The target is a bacterial VOC family protein.

Target sequence: MHRSRLAAVVIDCQTSDVDAAAGFWSRALGWRVDPHDDPDGSRYRRLDTPASQPDVLVQAVEHPSRVHVDIETDDVEAEVRRLEALGARRVAQVKTWWVMEAPTGQRFCVVKPQRDDFADGANVWE

Starting antibody Fv, numbered sequentially along its heavy (H:) and light (L:) chains: VH: QVQLVESGGGVVQPGRSLRLSCAASGFFSRKSAMHWVRQAPGKGLEWVAVIGAGGSATYSVDSVKGRFTISRDNSKNTLFLQMNSLRAEDTAVYYCAKFGRRPRFRYVRYVWGQGTTVTVSS VL: QSVLTQPPSVSAAPGQKVTISCSGSSSLIDRQTVSWYQQLPGTAPKLLIYDDDDQTSGIPDRFSGSKSGTSTTLGITGLQTGDEADYYCGTEDANTLAIVFGGGTKLTVL

In silico complex, binder last:
Amino acid sequence: MHRSRLAAVVIDCQTSDVDAAAGFWSRALGWRVDPHDDPDGSRYRRLDTPASQPDVLVQAVEHPSRVHVDIETDDVEAEVRRLEALGARRVAQVKTWWVMEAPTGQRFCVVKPQRDDFADGANVWE
Amino acid sequence: QVQLVESGGGVVQPGRSLRLSCAASGFFSRKSAMHWVRQAPGKGLEWVAVIGAGGSATYSVDSVKGRFTISRDNSKNTLFLQMNSLRAEDTAVYYCAKFGRRPRFRYVRYVWGQGTTVTVSS
Amino acid sequence: QSVLTQPPSVSAAPGQKVTISCSGSSSLIDRQTVSWYQQLPGTAPKLLIYDDDDQTSGIPDRFSGSKSGTSTTLGITGLQTGDEADYYCGTEDANTLAIVFGGGTKLTVL
């Protein structure tokens, strides 16, 4: 038994200027860009969404622009195995998370819990 | 500037109650779980309780269950710990804390207050 | 309750290297990320390492973290007298958000 849910929708922007990209999506969606407290200047920006909604992230990428999802889980290996049984495949492990590919070719990530209400909002799987 | 400030500590007799407060500033408190951690004199850190971002999910260490209640008021960015039926072993410095657990974002902020001292003695 | 085990003390001379271990069950170490905290005398704890091996901003490179199986290690090279402190490992339960701390290790620089 383990839990998982949609954690975030990630807007992958082919750009060298993630702040400009986040500014556009902030104005388009009506959500402020969260204060960035990573001094390394990460290539992610988070929008301030209501607590009842998934996070919306803006990411600077080198590949063509797209959107992907992050799935959060309390047991990454169990969730990856569940998704493999549904037809997904592993692509790469990055520290504690997996990059996976859906049967239709979409890349997505399986990560440890990212949102502090995870236990209240996650699906339970057997 | 992210900051947490505790208040409400003091000296009380066993069996009495205290209410600790923690004022938060500089972040979106409604999106963060908040914690209480204590440290008895000469001892290590002990996690006490957590309240989830929505304010309804709470967990606490077994030694305080039924006696301590964690709560929050998101409109005031304030965290509370109601401590009833205090015992000598509850004597400690009490810290409020926000623990980052968003490793994917590298948006990790661990914030500790300066602590407030609770002394339970007869 | 689950336990993270640390040695109660370690010591080394200035300029030397020291390691501080933290071990526990697979559910505490293998499935969770480990953080390391420094507590100078009379102060609140300060985060040094998160996600097993990532340094926080402003932490010197001489502080490092690593993990192997159910054991993790904080490494400190080039010891300075200002490094004398208590050091704690800690993990977070992904469902309850409860934190488990190690018992702490007192570092003495001789």

The structures and binding effects described here are all computed predictions, and experiments might show something different.

The first variant is H:R104K/H:F105Y, in CDR-H3. H:Arg104 forms a salt bridge with the target's Asp70, hydrogen bonds to Tyr44 and His68, and lies against Tyr44, Trp97, Cys109 and Val111 (unprefixed residues are always the target's). H:Phe105 rests on Leu57.

The pair is predicted to boost binding and becomes the template, the design that receives further substitutions. H:Lys104 keeps Asp70, Trp97 and Val111 and adds a backbone hydrogen bond to Gln114. H:Tyr105 sits among Tyr44, Leu57, Asp70 and Gln114, hydrogen bonding to Asp70 and, through its backbone, to Ser42. Elsewhere, L:Asn95 loses its bond to Asp74. The smaller cation may leave room for a ring whose hydroxyl shares Asp70, though the two contributions cannot be separated.

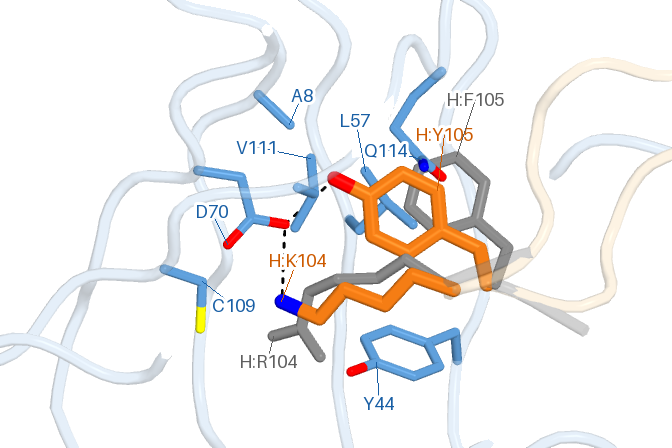
H:R104K/H:F105Y near Tyr44, Leu57, Asp70 and Val111, with old side chains gray, new ones orange and target residues blue. Only one of the repeated predictions is pictured each time, with dashes for its possible hydrogen bonds; a bond that most other predictions lack is treated as absent in the text.

H:A33Y/H:R101Y changes two partners of Asp116. H:Ala33 in CDR-H1 lies against it and makes a backbone hydrogen bond, while H:Arg101 in CDR-H3 supplies a salt bridge. This variant comes out behind in the prediction. It cannot be placed reliably on the target, so its contacts are unknown. Plausibly, tyrosine is too large for the alanine's space, and losing the arginine removes a useful countercharge.

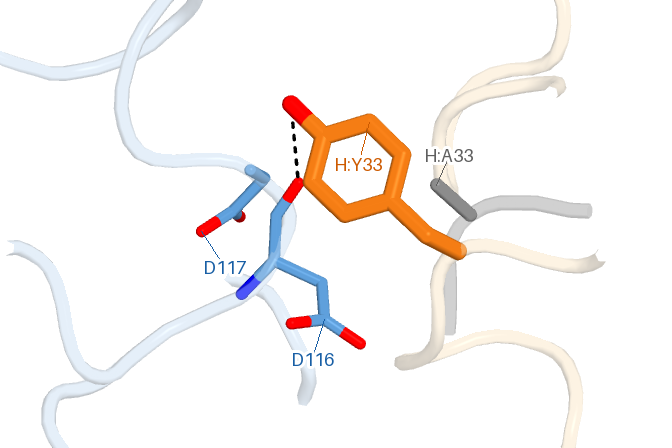
H:A33Y beside the target's Asp116 and Asp117.

In L:R31L/L:D54E, both original residues form salt bridges, L:Arg31 in CDR-L1 with Asp75 and L:Asp54 in CDR-L2 with Lys95. Predicted affinity is about the same, and the template stays. The leucine finds no steady partner, while the glutamate keeps Lys95. L:Asp53 loses its own bridge to Lys95, and L:Leu97 gains contact with Asp116. The Asp75 bridge seems dispensable.

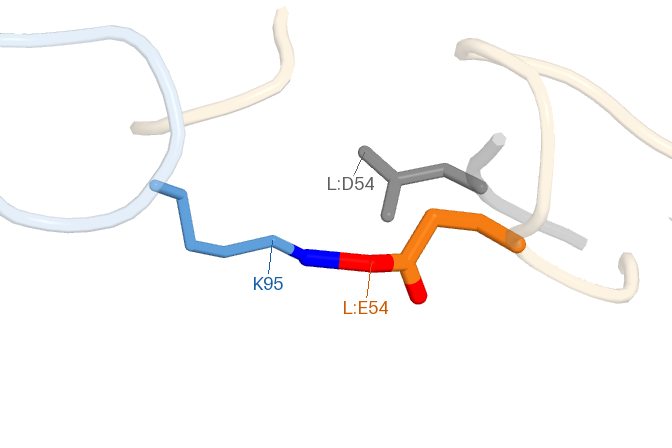
L:D54E with the target's Lys95.

H:Y105K/L:D51Q replaces the tyrosine lodged among Tyr44, Leu57, Asp70 and Gln114, along with a CDR-L2 aspartate that pairs with Lys112. The variant underperforms in silico, and no dependable binding arrangement emerges. Lysine could in principle pair with Asp70, but it lacks the ring's broad surface, and glutamine cannot form a salt bridge. Either loss could be responsible.

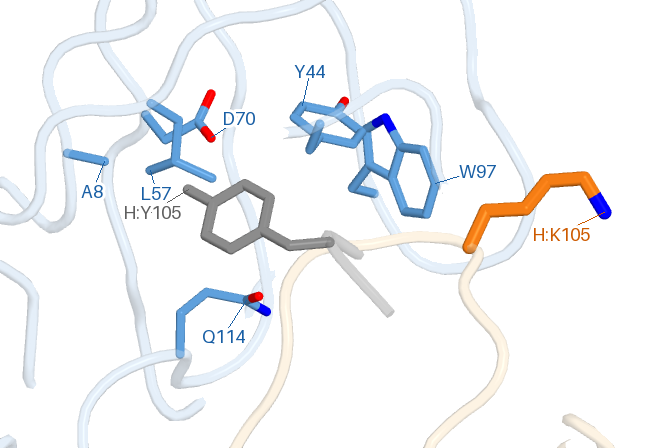
H:Y105K laid onto the template's pose, near Tyr44, Leu57, Asp70 and Trp97.

Next is H:Y107S/L:R31T. H:Tyr107 in CDR-H3 covers Asp34, Pro35, His36 and Arg46 and hydrogen bonds to the Pro35 backbone, while L:Arg31 pairs with Asp75. The prediction is essentially unchanged, so neither substitution is kept. H:Ser107 bonds to Asp37, and L:Thr31 makes no lasting contact. H:Val2 picks up His36 and L:Ser57 bonds to Asp40, while H:Arg101 loses its Asp116 bridge. The gains may simply offset the losses.

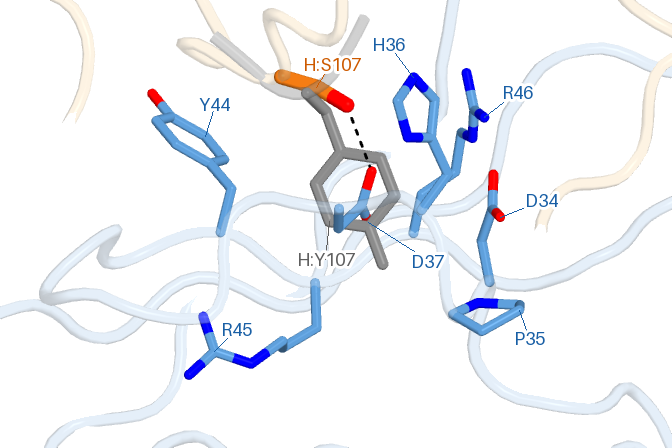
H:Y107S against the target's Asp34 to Asp37 stretch and Arg46.

H:Y107S/H:R109D removes the same tyrosine and reverses the charge of H:Arg109, the CDR-H3 partner of Asp37. In silico it is level with the template, which is retained. The serine only grazes Asp38 and Tyr44, while H:Asp109, H:Val2 and H:Phe27 gather on His36. H:Arg102 meets Arg46, and H:Lys31 loses its bridge to Asp48. The target loop around His36 appears to accept several arrangements about equally well.

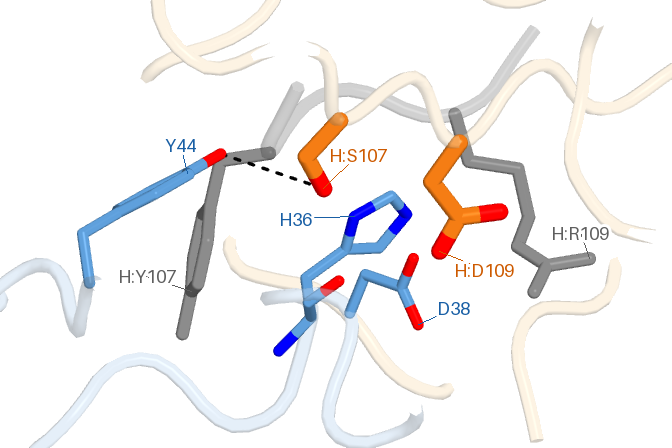
H:Y107S/H:R109D near His36, Asp38 and Tyr44, with the old binder laid onto the new pose.

H:A33R/L:D51E alters the alanine against Asp116 and the aspartate paired with Lys112. It is predicted to bind worse, and its placement is too uncertain to read contacts from. On charge alone, arginine should suit Asp116 and glutamate should suit Lys112. Both bulky replacements of H:Ala33 occur in variants that fall behind, which suggests a size limit, but the same pattern holds for both replacements of L:Asp51.

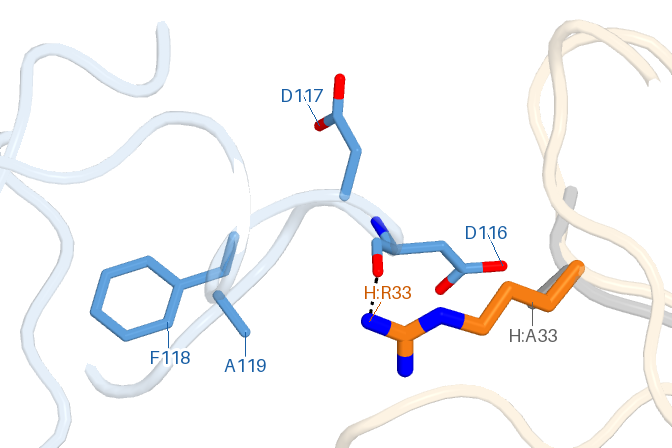
H:A33R beside the target's Asp116 to Ala119 stretch.

H:Y107S/L:N95I again takes the tyrosine off Asp34, Pro35, His36 and Arg46, and also replaces a CDR-L3 asparagine that hydrogen bonds to Arg3. This combination comes out ahead in the prediction, and both substitutions enter the template. H:Ser107 brushes His36, Asp37 and Arg46, L:Ile95 lightly meets Arg3, Asp74 and Ala119, and L:Leu97 gains Asp116. The earlier neutral results with serine hint at a role for isoleucine without isolating it, and these faint contacts do not explain the gain.

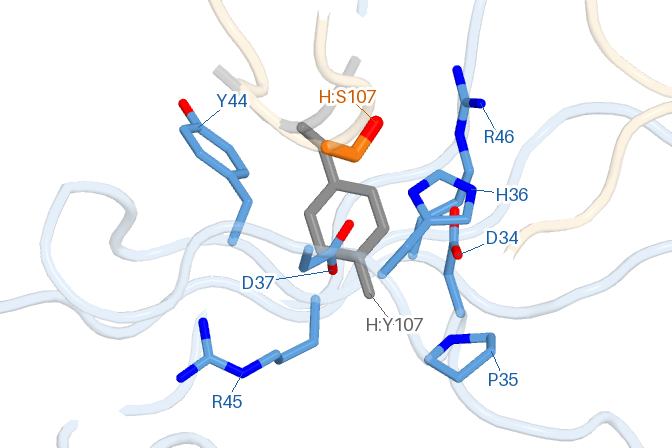
H:Y107S with Pro35, His36, Asp37 and Arg46 of the target.

In H:S29P/L:A94L, the CDR-H1 serine has no regular target contact, and the CDR-L3 alanine just reaches Pro113 and Phe118. Predicted affinity is lower. The proline makes no steady contact and L:Leu94 settles on Asp74 and Pro113, but the binder shifts. H:Tyr105 loses Tyr44, Leu57 and its bond to Asp70, and H:Arg101 approaches the like-charged Arg46. New contacts from H:Arg102 to Asp38 and H:Lys104 to Leu57 apparently fail to compensate. Either substitution could cause the shift.

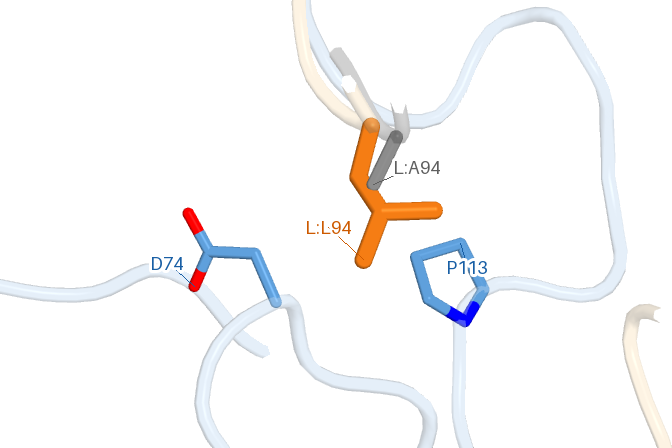
L:A94L next to the target's Asp74 and Pro113.

H:G52W/L:T33D changes a CDR-H2 glycine with no steady partner and a CDR-L1 threonine that skims Lys112. The variant outperforms the template in silico and replaces it. H:Trp52 spreads over Asp117, Ala119 and Asp120, and L:Asp33 forms a salt bridge with Lys112. Both could help, since one covers more of a target loop and the other turns a marginal contact into a charge pair.

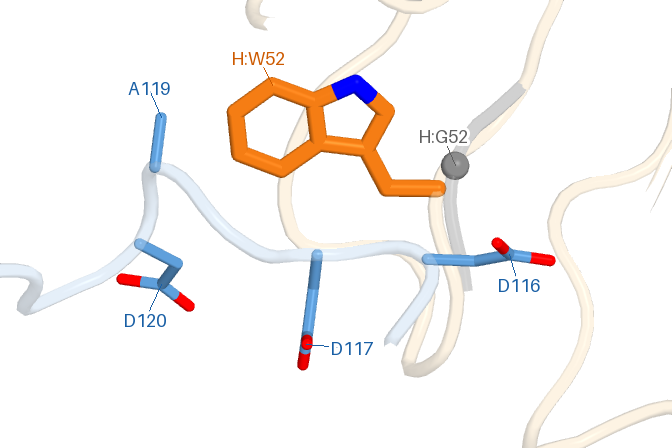
H:G52W with the target's Asp116, Asp117, Ala119 and Asp120.

H:G26Y/H:R101K involves two glancing contacts, H:Gly26 in CDR-H1 with Pro35, and H:Arg101, in this template, with Pro113 and Gln114. Together the substitutions are predicted to diminish binding. The tyrosine lies on Pro35, but the lysine holds nothing steadily, H:Trp52 loses Asp117 and H:Ala53 loses Asp116. A looser grip on that acidic loop probably outweighs the added contact.

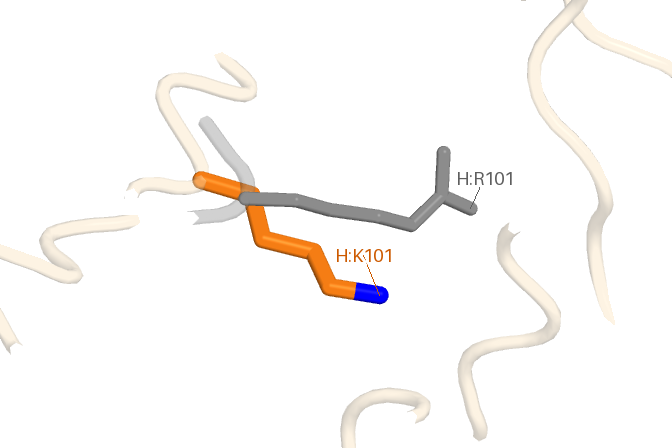
H:R101K, with no target residue near enough to draw.

H:S29P/H:G54D replaces the noncontacting CDR-H1 serine and a CDR-H2 glycine that grazes the target's Ala51. Predicted affinity is far lower. Neither new residue engages the target, H:Ala33 and H:Ala53 stop packing against Asp116, and L:Ile95 loses Arg3. Proline restricts the backbone, and replacing glycine removes flexibility, so the loops may be distorted. Extra negative charge may also suit this acidic target poorly.

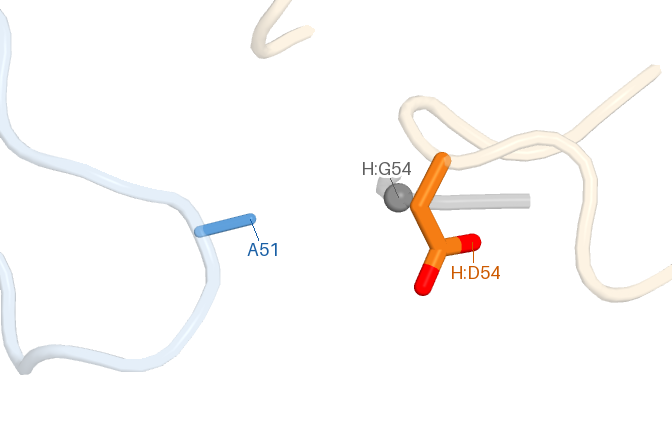
H:G54D near the target's Ala51.

With H:G26W/H:W52N, the changes fall on the glycine beside Pro35 and the tryptophan covering Asp117, Ala119 and Asp120. The result is predicted to bind worse. H:Trp26 finds no stable contact, and H:Asn52 offers only a hydrogen bond to Asp120. That bond is probably a poor exchange for the indole's surface, although H:Trp26 may carry its own cost.

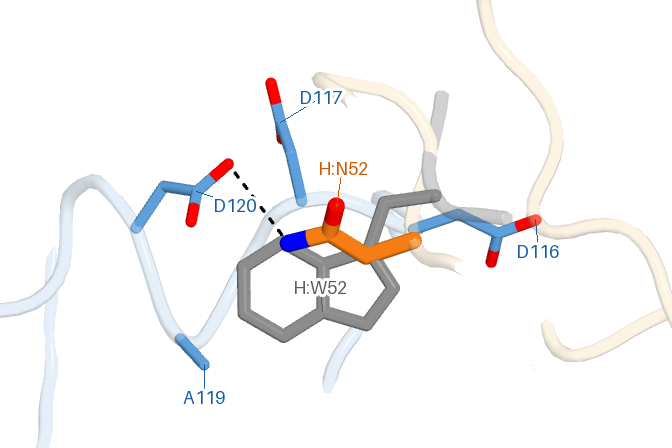
H:W52N alongside Asp116, Asp117, Ala119 and Asp120 of the target.

In H:R30F/L:I95M, the CDR-H1 arginine forms a salt bridge with Asp48 and bonds to the backbone of Asp48 and Thr49, while the isoleucine now rests against Arg3, Asp74 and Phe118. This variant comes out far behind in the prediction. H:Phe30 has no steady partner, L:Met95 touches Arg3 and Ala119, and H:Ala53 loses Asp116. Phenylalanine can make none of the arginine's polar interactions, a likely cost, though the more flexible methionine may contribute.

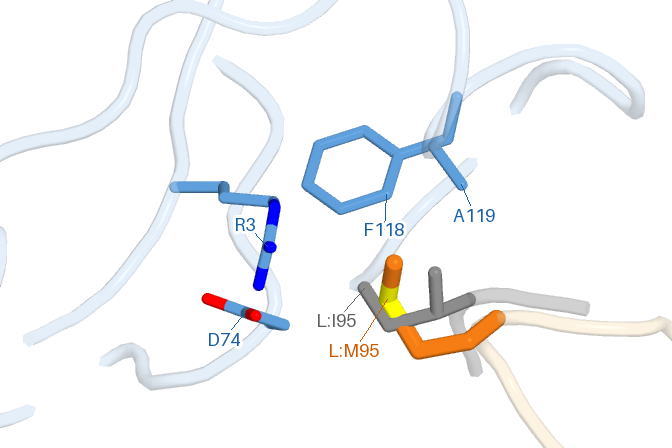
L:I95M among the target's Arg3, Asp74, Phe118 and Ala119.

L:Q55R/L:A94L changes a CDR-L2 glutamine without steady contacts and the alanine that now brushes Asp74, Pro113 and Phe118. It is predicted to bind better and becomes the template. L:Arg55 stays unengaged, L:Leu94 lies against Asp74 and Pro113, and H:Arg102 gains Arg46. The leucine makes the same contacts in H:S29P/L:A94L, so that setback may reflect the proline or the older template. Here leucine may fill spare space, while arginine may attract the acidic target from a distance.

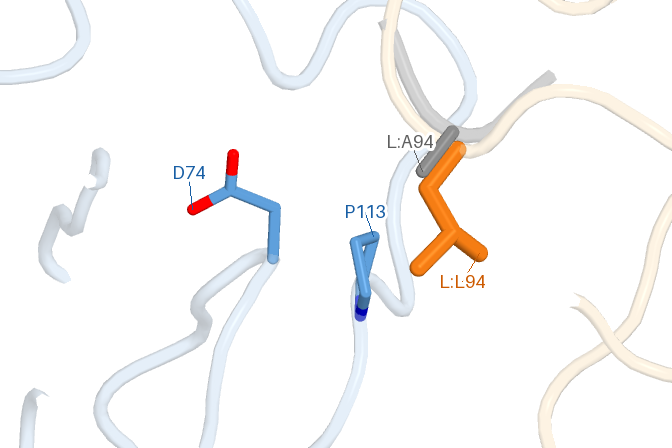
L:A94L with Asp74 and Pro113 of the target.

L:D54K/L:L97R replaces the aspartate paired with Lys95 and the CDR-L3 leucine lying on Asp116. It underperforms badly in silico. L:Arg97 does gain a salt bridge to Asp116, but L:Lys54 loses the target. H:Ala53 also loses its backbone bond to Asp116, H:Arg102 its contact with Arg46 and H:Lys104 its bond to His68. Repulsion from Lys95, crowding around Asp116, or both could outweigh the new bridge.

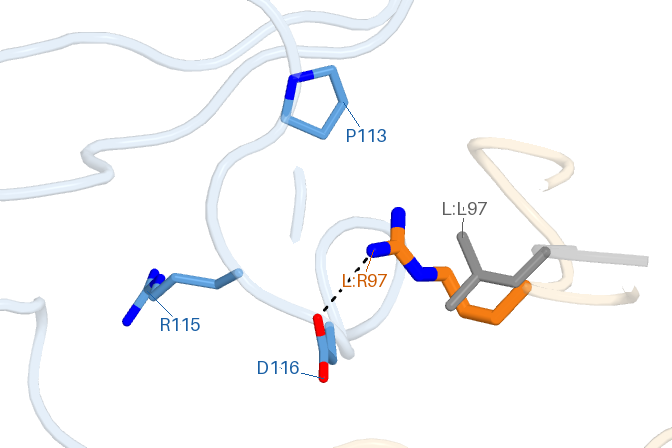
L:L97R near the target's Pro113, Arg115 and Asp116.

The best design overall is therefore the L:Q55R/L:A94L variant, which also carries H:G52W/H:R104K/H:F105Y/H:Y107S and L:T33D/L:N95I. It is predicted to bind far better than the start, with moderate confidence in the modelled interface.

Final sequence: VH: QVQLVESGGGVVQPGRSLRLSCAASGFFSRKSAMHWVRQAPGKGLEWVAVIWAGGSATYSVDSVKGRFTISRDNSKNTLFLQMNSLRAEDTAVYYCAKFGRRPKYRSVRYVWGQGTTVTVSS VL: QSVLTQPPSVSAAPGQKVTISCSGSSSLIDRQDVSWYQQLPGTAPKLLIYDDDDRTSGIPDRFSGSKSGTSTTLGITGLQTGDEADYYCGTEDLITLAIVFGGGTKLTVL

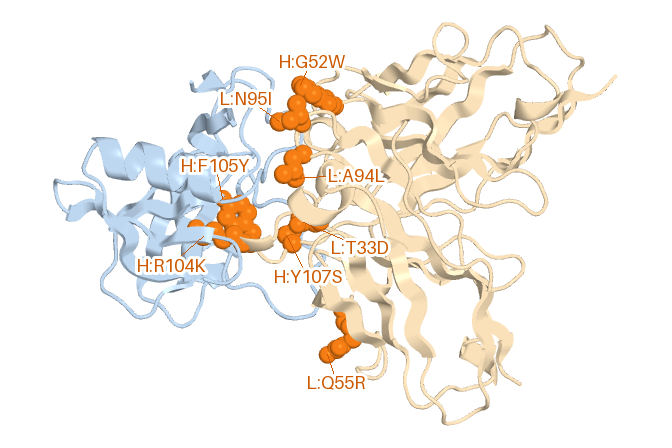
The whole final complex, with the target pale blue, the binder pale orange and side chains that differ from the start as orange spheres.

The predictions favor a binder that anchors CDR-H3 on the target's strands with a cation and an aromatic ring. H:Lys104 pairs with Asp70 and bonds to His68 beside Trp97, Cys109 and Val111, while H:Tyr105 covers Tyr44 and Leu57 and also bonds to Asp70.

The loop from Asp116 to Asp120, although acidic, seems to want close fit more than added charge. That means small residues at H:Ala33 and H:Ala53, whose backbones bond to Asp116, a broad ring at H:Trp52 and an aliphatic side chain at L:Leu97. Nearby, the branched hydrophobic L:Leu94 and L:Ile95 suit the patch formed by Arg3, Asp74 and Pro113.

Elsewhere, complementary charges are favored: H:Arg30 for Asp48, aspartates at L:33 and L:51 for Lys112, and either acid at L:54 for Lys95. Positions H:107, H:109 and L:31 look tolerant. Since every substitution comes paired with another, the cautions are inferences, but the predictions argue against bulk at H:26 or H:33, proline at H:29, aspartate at H:54, replacing H:Arg30 or H:Arg101, removing the rings at H:52 or H:105, and placing cations at L:54 and L:97 together.